# Side-chain chemistry of a minibinder against a SnoaL-like protein

A surface that mixes acidic and aromatic side chains asks two things of a binder: nonpolar cover for the rings, and polar partners for carboxylates that are costly to remove from water. An 81-residue minibinder faced such a site on a SnoaL-like domain-containing protein from Actinomycetes. All structures and effects were computed, and none was confirmed by experiment.

Target sequence: MEITEAEVVDAAAKMVEAFSNSRTDDYFACFAEDATFLFHPEDRRLESRSAYRALWETWIEGGWKVTDCKSTNRRIQLHGPIALLTHDVETHTEENGTRETSFERETIVFAKNPDGSVSCLHEHLSVDPSLAK

Starting binder: QEYLTQEEMARALFAFSDEWLAERYTSEEIRAFSKEEFGQVMGDMINEFLDRNYPDDEYQRQRQRYVYRNNYNELKRRALR

Computed backbone of the complex, before any changes:
């Protein structure tokens, strides 16, 4: 029940693709139901996939969407069924005609489940310190 | 030197949005907006808020827009009374 580097690469690529295109169902299928999230703009820890999805759907309702996401500088550490992935992300969004670009660093924790599937257990997203003031 | 918490940012935004809308639209007009029209009006509102409060601070503009995004449903509820 060990996770491989190839499985991590595939899981991350699917997640980034779904996120990049604002494909809500595909994106949230990447997470365990009890996944947790620490996002720098969010004051609280999100305690489930459904908590994060509720925020995401509020953002979509208000006209926000992701239009592109560039994942670079990927590093992977394998620890049995668990993997740590870190990467730099450049995210392009649009919100009611206003475009934004953000530069962040992210840790993603993946696990290989007993049935052989791979899920994200945790994301930690921080501001890129080279751009923070 | 100290910056606002996200809860404080939300309260400031709610107060601004309430007044900004009341200066520009009647309650009847707001209720008549399509989803797309309301989204555009609120987009104009948040952009004006940002221009007034964070004219030269892109980091704080992004933080405040995140607060707007999280609180869109409450902003809509307040606008519709």
């Amino acid at each position: 029940m060990e996770i491989t580097e190839a499985e991590v690469v595939d899981a991350a690529a699917k997640m980034v693709e779904a996120f990049s295109n604002s494909r809500t169902d595909d994106y949230f299928a990447c997470f365990a139901e009890d996944a947790t999230f620490l996002f720098h703009p969010e004051d609280r820890r999100l305690e489930s996939r459904s908590a994060y999805r509720a925020l995401w759907e509020t953002w979509i309702e208000g006209g926000w969407k992701v239009t592109d996401c560039k994942s670079t500088n990927r590093r992977i550490q394998l620890h049995g069924p668990i993997a740590l992935l870190t990467h730099d992300v450049e995210t392009h969004t649009e919100e009611n005609g206003t475009r934004e670009t953000s530069f962040e660093r992210e840790t993603i924790v993946f696990a290989k489940n007993p049935d052989g599937s791979v899920s994200c257990l945790h994301e930690h997203l921080s501001v890129d310190p080279s751009l923070a003031k | 030197q100290e910056y606002l918490t996200q809860e404080e940012m939300a309260r400031a935004l709610f107060a601004f949005s309430d007044e900004w809308l009341a200066e520009r639209y009647t309650s009847e007009e707001i209720r008549a907006f399509s989803k797309e029209e309301f989204g555009q009006v609120m987009g104009d509102m948040i952009n004006e808020f940002l221009d007034r409060n964070y004219p030269d601070d892109e980091y704080q503009r992004q933080r405040q827009r995140y607060v707007y995004r999280n609180n869109y449903n409450e902003l809509k509820r307040r606008a519709l009374r």

Each mutant was made from, and compared with, the best binder so far, called the reference.

## Helix 4 and its flanking contacts

The R69M mutant showed poorer predicted binding. Binder R69, on helix 4, had rested against target W59 and W64 while forming salt bridges with target E95 and E100. Methionine kept the tryptophan contacts but lost the bridges, and binder Y68 left target E95. Nonpolar contact alone was apparently insufficient here.

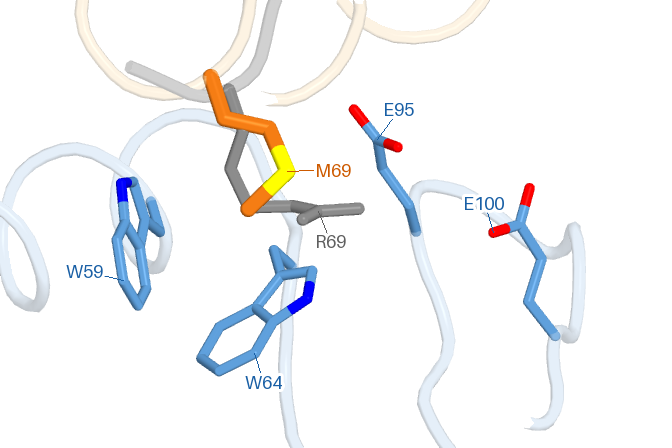
R69M beside target W59, W64, E95 and E100, with the old side chain gray, the new one orange and target residues blue. Only one of the repeated predictions is pictured each time, with dashes for its possible hydrogen bonds; the text goes by what most predictions agree on, which may be fewer bonds.

With Q6Y, K35R and Y66E, modelled binding deteriorated sharply. Binder Y6, on helix 1, lost glutamine's hydrogen bonds to target P41 and D43, whereas R35, on helix 3, preserved the salt bridge to target E61. Binder Y66 had contacted target P41, E42 and W59, hydrogen-bonding to E42; glutamate retained only P41. Its charge may have been unwelcome, although that effect was not isolated.

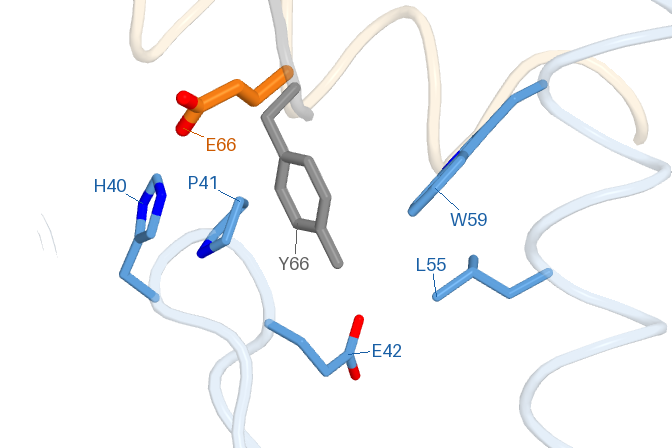
Y66E with target H40, P41, E42, L55 and W59.

The binder with N47S, Q62N and N70I was expected to bind far less tightly than the reference. Binder S47 lost the hydrogen bond to target T98, I70 lost those to target E42 and W59, and position 62 remained marginal. Salt bridges from binder R65 to target E95 and from binder K76 to target E61 also disappeared, suggesting a cumulative loss of polar contacts.

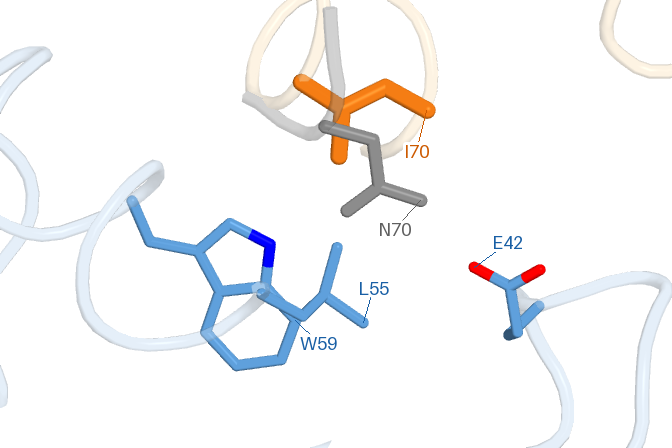
N70I with target E42, L55 and W59.

Computed affinity following E7M, R65A, R69I and N70S turned out far lower. The mutant could not be placed reliably, so its contacts were unknown. Binder E7 had lacked a stable partner, but R65 and R69 had both paired with target E95 and E100, making their removal a plausible cause.

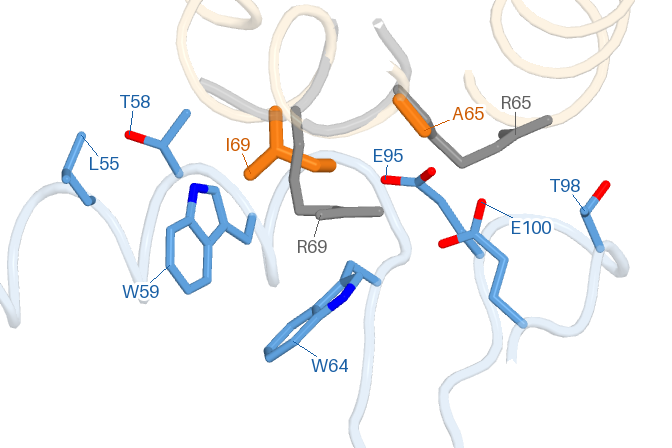
R69I and R65A, overlaid on the reference pose, near target W59, W64, E95, T98 and E100.

The predicted effect of E7P was to reduce binding. Binder E7 had made no lasting contact and proline only grazed target D43, so the contacts did not explain the result. Proline might have disturbed helix 1 beside binder Q6.

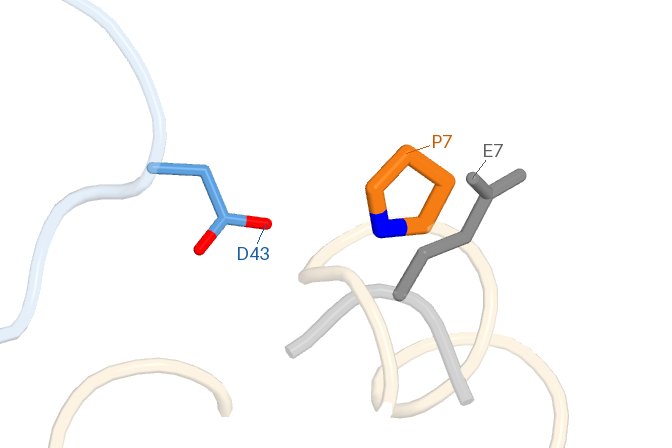
E7P beside target D43.

## Around the target's tryptophans

The K35R, G39S, Y66R and R69A mutant showed much poorer predicted binding. Binder S39 gained a hydrogen bond to target N96, but R35 no longer held target E61. Binder R66 still lay against target P41 and W59 but lost E42, while A69 kept target W59 and gave up W64, E95 and E100. These losses probably outweighed the new bond.

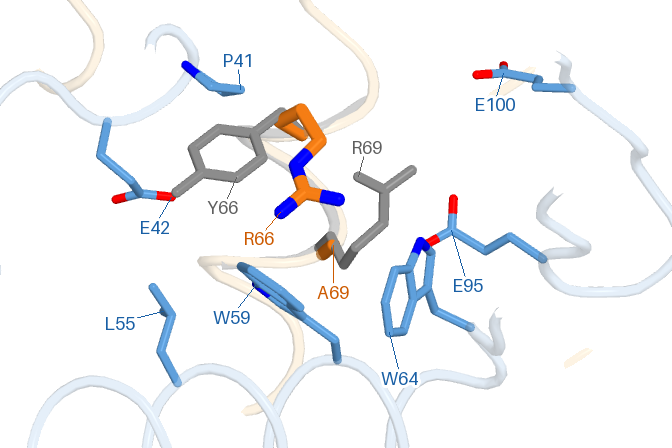
Y66R and R69A with target P41, E42, W59, W64, E95 and E100.

With Y66F, R69G and Y72L, modelled binding fell far below the reference, and no dependable arrangement of the complex emerged. The binder had lost the hydroxyl that bonded to target E42, the arginine that spanned the target's tryptophans, and the ring that covered target E61 and G62. Glycine may also have weakened helix 4.

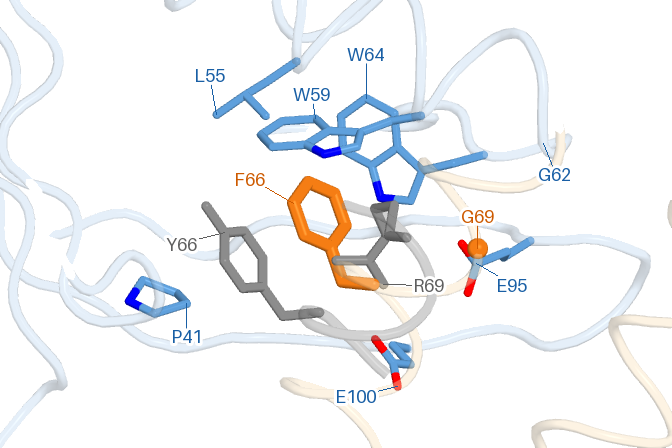
Y66F and R69G, overlaid on the reference pose, near target P41, W59, W64, E95 and E100.

The binder with Q6Y, Y66I, R69Y and N73T was expected to bind much more weakly. Its position on the target was uncertain. In the reference, binder Q6, Y66 and N73 had supplied hydrogen bonds, the last to target T58. Tyrosine at binder position 69 could in principle contact tryptophan, but offered no charge to the neighboring glutamates.

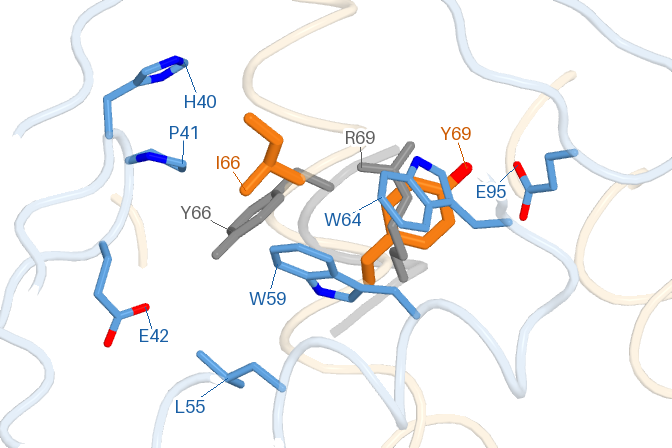
R69Y and Y66I with target P41, E42, W59, W64 and E95.

Computed affinity following N70D turned out higher, and this mutant became the reference. Binder D70 kept the hydrogen bond to target W59 and gained contact with L55, but exchanged its bond to target E42 for a close approach of like charges. Binder Q6 added a bond to the backbone of target D43, and N73 settled against target T58. Meanwhile, binder R65 lost its salt bridges and Y66 its bond to target E42. Aspartate may have been a stronger acceptor for the indole NH, but these mixed changes did not clearly explain the gain.

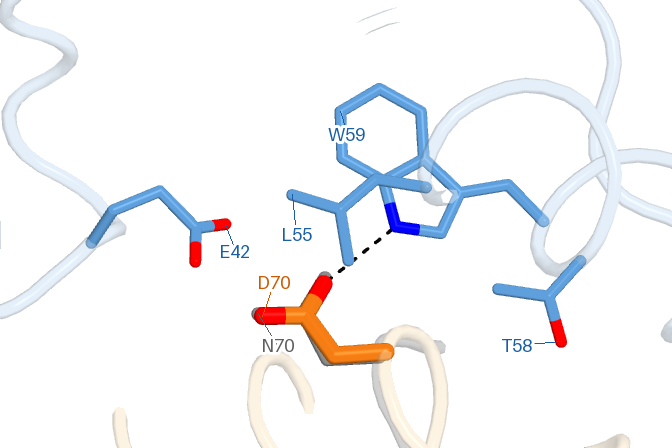
N70D with target E42, L55, T58 and W59.

## The middle and outer turns of helix 4

The predicted effect of Y66A, Y68F and N73Y was to reduce binding greatly. Binder A66 scarcely reached target P41, against which tyrosine had rested. Binder Y73 stayed against target T58 and E61 without asparagine's hydrogen bond to T58. New contacts from binder F68 to target E95 and from binder R65 to target E100 did not compensate. Loss of the ring at position 66 was a likely contributor.

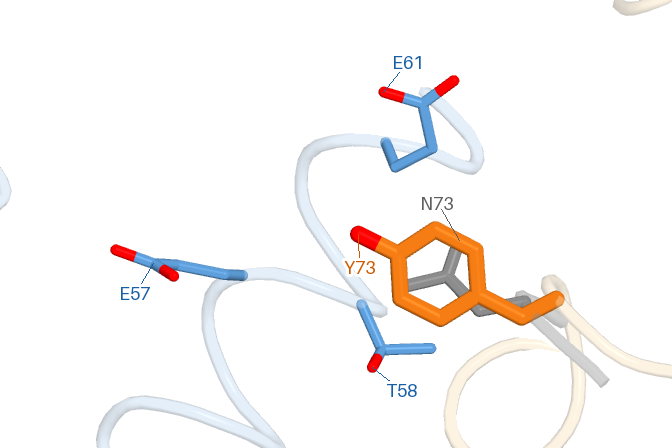
N73Y with target E57, T58 and E61.

The Q6S, K35A and R69A mutant showed far poorer predicted binding and had no trustworthy placement. Binder K35 had only brushed target E61 in this reference. The damage more probably came from shortening Q6, which had bonded to the target backbone at P41 and D43, and R69, which had engaged target W59, W64 and E95.

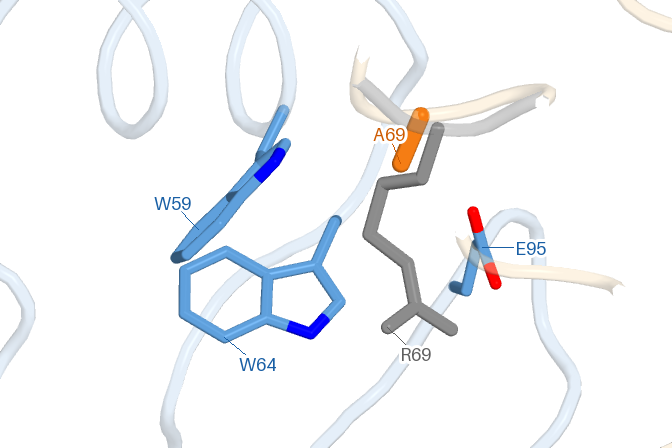
R69A, overlaid on the reference pose, near target W59, W64 and E95.

With R69K, N73S and K76R, modelled binding deteriorated severely, leaving the new contacts unresolved. Every charge was conserved, including that at binder position 76, which had paired with target E61. Charge alone therefore seemed insufficient. Lysine lacks arginine's flat guanidinium group, which suits both rings and carboxylates, but the accompanying substitutions could also have been responsible.

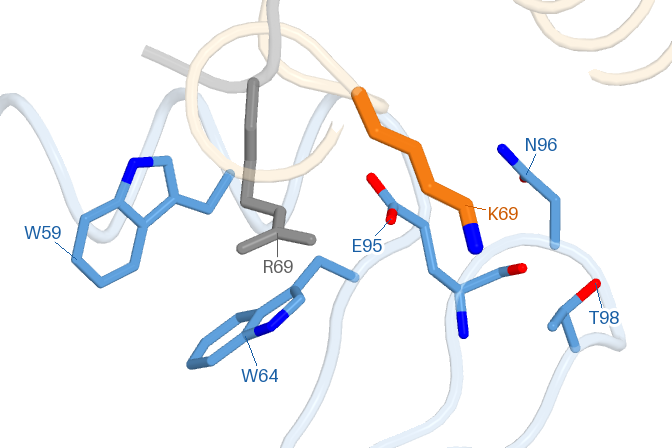
R69K, overlaid on the reference pose, near target W59, W64, E95, N96 and T98.

The binder with T5A, Q6N, K35I and R69M was expected to bind far less tightly, and its orientation could not be established. Binder T5 and K35 had been peripheral. R69M had already been unfavorable alone, and the shorter amide at position 6 may have compounded this by falling short of the target backbone.

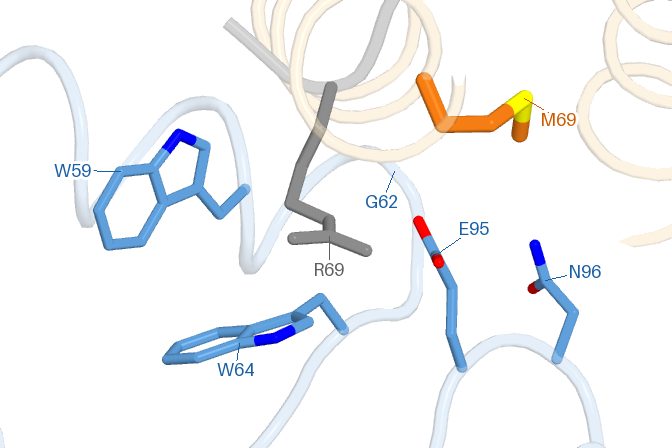
R69M, overlaid on the reference pose, near target W59, G62, W64, E95 and N96.

Computed affinity following Y66W, R69F and D70I was much lower, with no reliable bound geometry. Binder F69 could not reproduce the salt bridge to target E95, nor I70 the hydrogen bond to target W59. Added hydrophobicity apparently did not replace these interactions, and the contribution of binder W66 could not be separated.

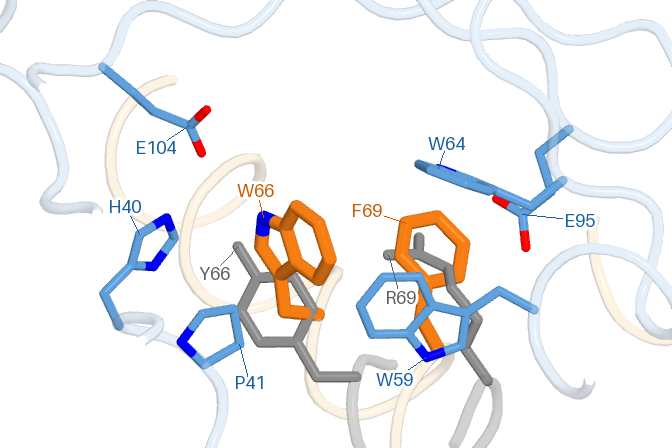
R69F and Y66W with target H40, P41, W59, W64 and E95.

## The target's P41 loop and T58 helix

The predicted effect of Q62M, Y66W, Y72W and N73R was to improve binding, and all were carried forward. Binder M62 lay against target H40 and P41, where glutamine had made no stable contact, and W66 extended its position's reach from target P41 to F39, E42 and W59. Binder W72 covered target E61 and G62 as tyrosine had. Binder R73 gave up the hydrogen bond to target T58 and formed a salt bridge with E61, while binder K76 lost its own.

Elsewhere, binder G39, N47 and Y59 gained contacts with target N96, T98 and V127, respectively, and binder D70 left target L55. Broader coverage plausibly explained the improvement, but no single substitution could be credited.

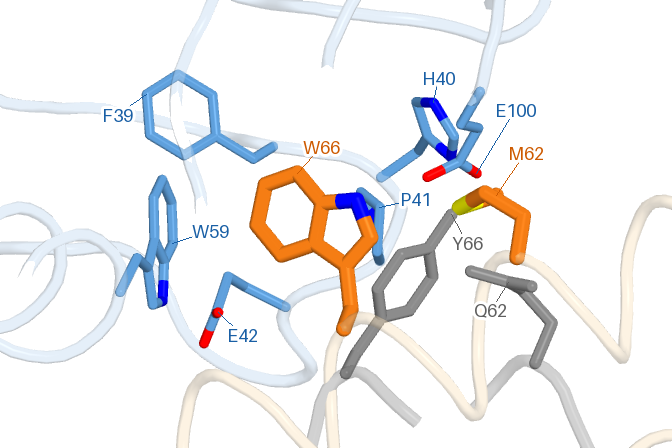
Y66W and Q62M with target F39, H40, P41, E42 and W59.

The E2R, D70T and R73Y mutant showed better predicted binding and became the reference. Binder T70 kept the hydrogen bond to target W59 without placing a negative charge beside E42, which may have relieved repulsion. Binder Y73 remained against target T58 and E61, and the salt bridge to E61 passed to binder K35. Binder Q6 traded its bond to target P41 for one to E42, and binder R69 gained packing against target E95. Neither residue at binder position 2 held a persistent contact.

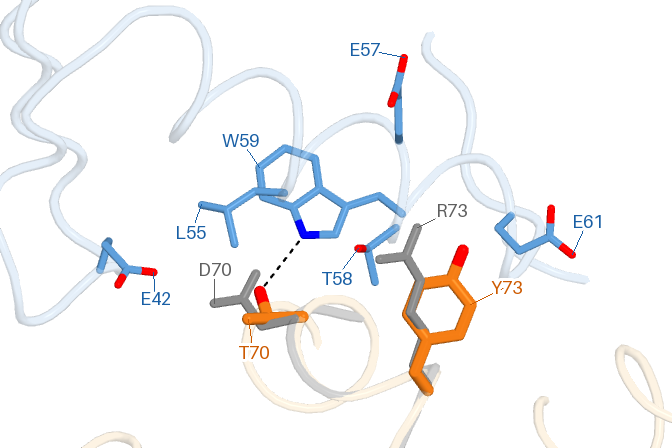
D70T and R73Y with target E42, L55, T58, W59 and E61.

With W66Y, modelled binding held roughly steady, and the reference kept tryptophan. Both rings contacted target P41, E42 and W59 and donated a hydrogen bond to E42. Only tryptophan reached target F39, so that contact appeared to add little in this background.

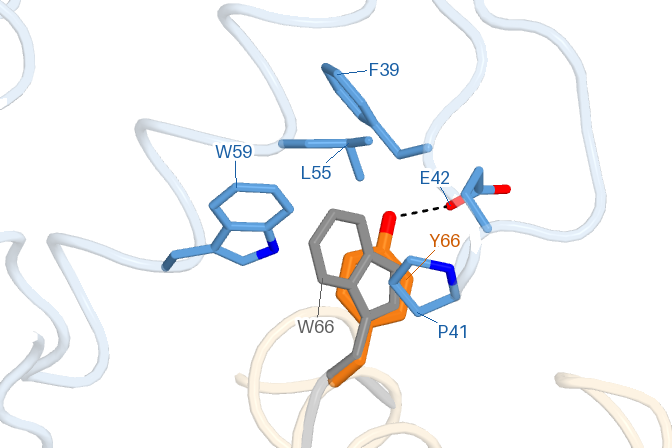
W66Y with target F39, P41, E42, L55 and W59.

## The interface as a whole

The best design carried E2R, Q62M, Y66W, N70T, Y72W and N73Y relative to the start. It was predicted to bind far better than the starting binder, through a confidently modelled interface.

Final binder: QRYLTQEEMARALFAFSDEWLAERYTSEEIRAFSKEEFGQVMGDMINEFLDRNYPDDEYQRMRQRWVYRTNWYELKRRALR

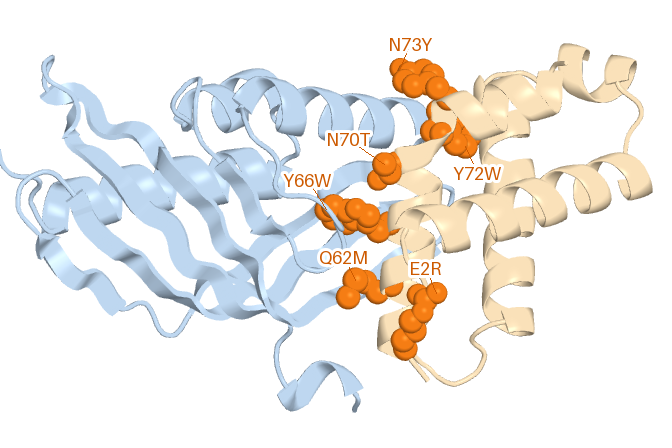
The final complex, with the target pale blue, the binder pale orange and side chains that differ from the start as orange spheres.

The predictions favored an interface carried by binder helix 4, with side chains that combined packing and polar bonding. The clearest preference was arginine at position 69, lying against target W59 and W64 while pairing with E95. Every mutant that replaced it fared worse, although only methionine was tested alone. Position 66 suited an aromatic hydrogen-bond donor, tryptophan or tyrosine, facing target P41, E42 and W59. Position 70 suited a small polar residue bonded to target W59: aspartate outperformed asparagine, and threonine belonged to the best combination.

Support around this core, inferred only from combined substitutions, came from binder M62 against target H40 and P41, and from binder W72 and Y73 along target T58, E61 and G62. The favored design also kept binder Q6 and N47 as hydrogen-bond partners, and binder K35 and R65 opposite target glutamates. The predictions argued against proline at binder position 7, and against combinations that removed the ring at 66, placed isoleucine at 70, or gave up the arginine at 69.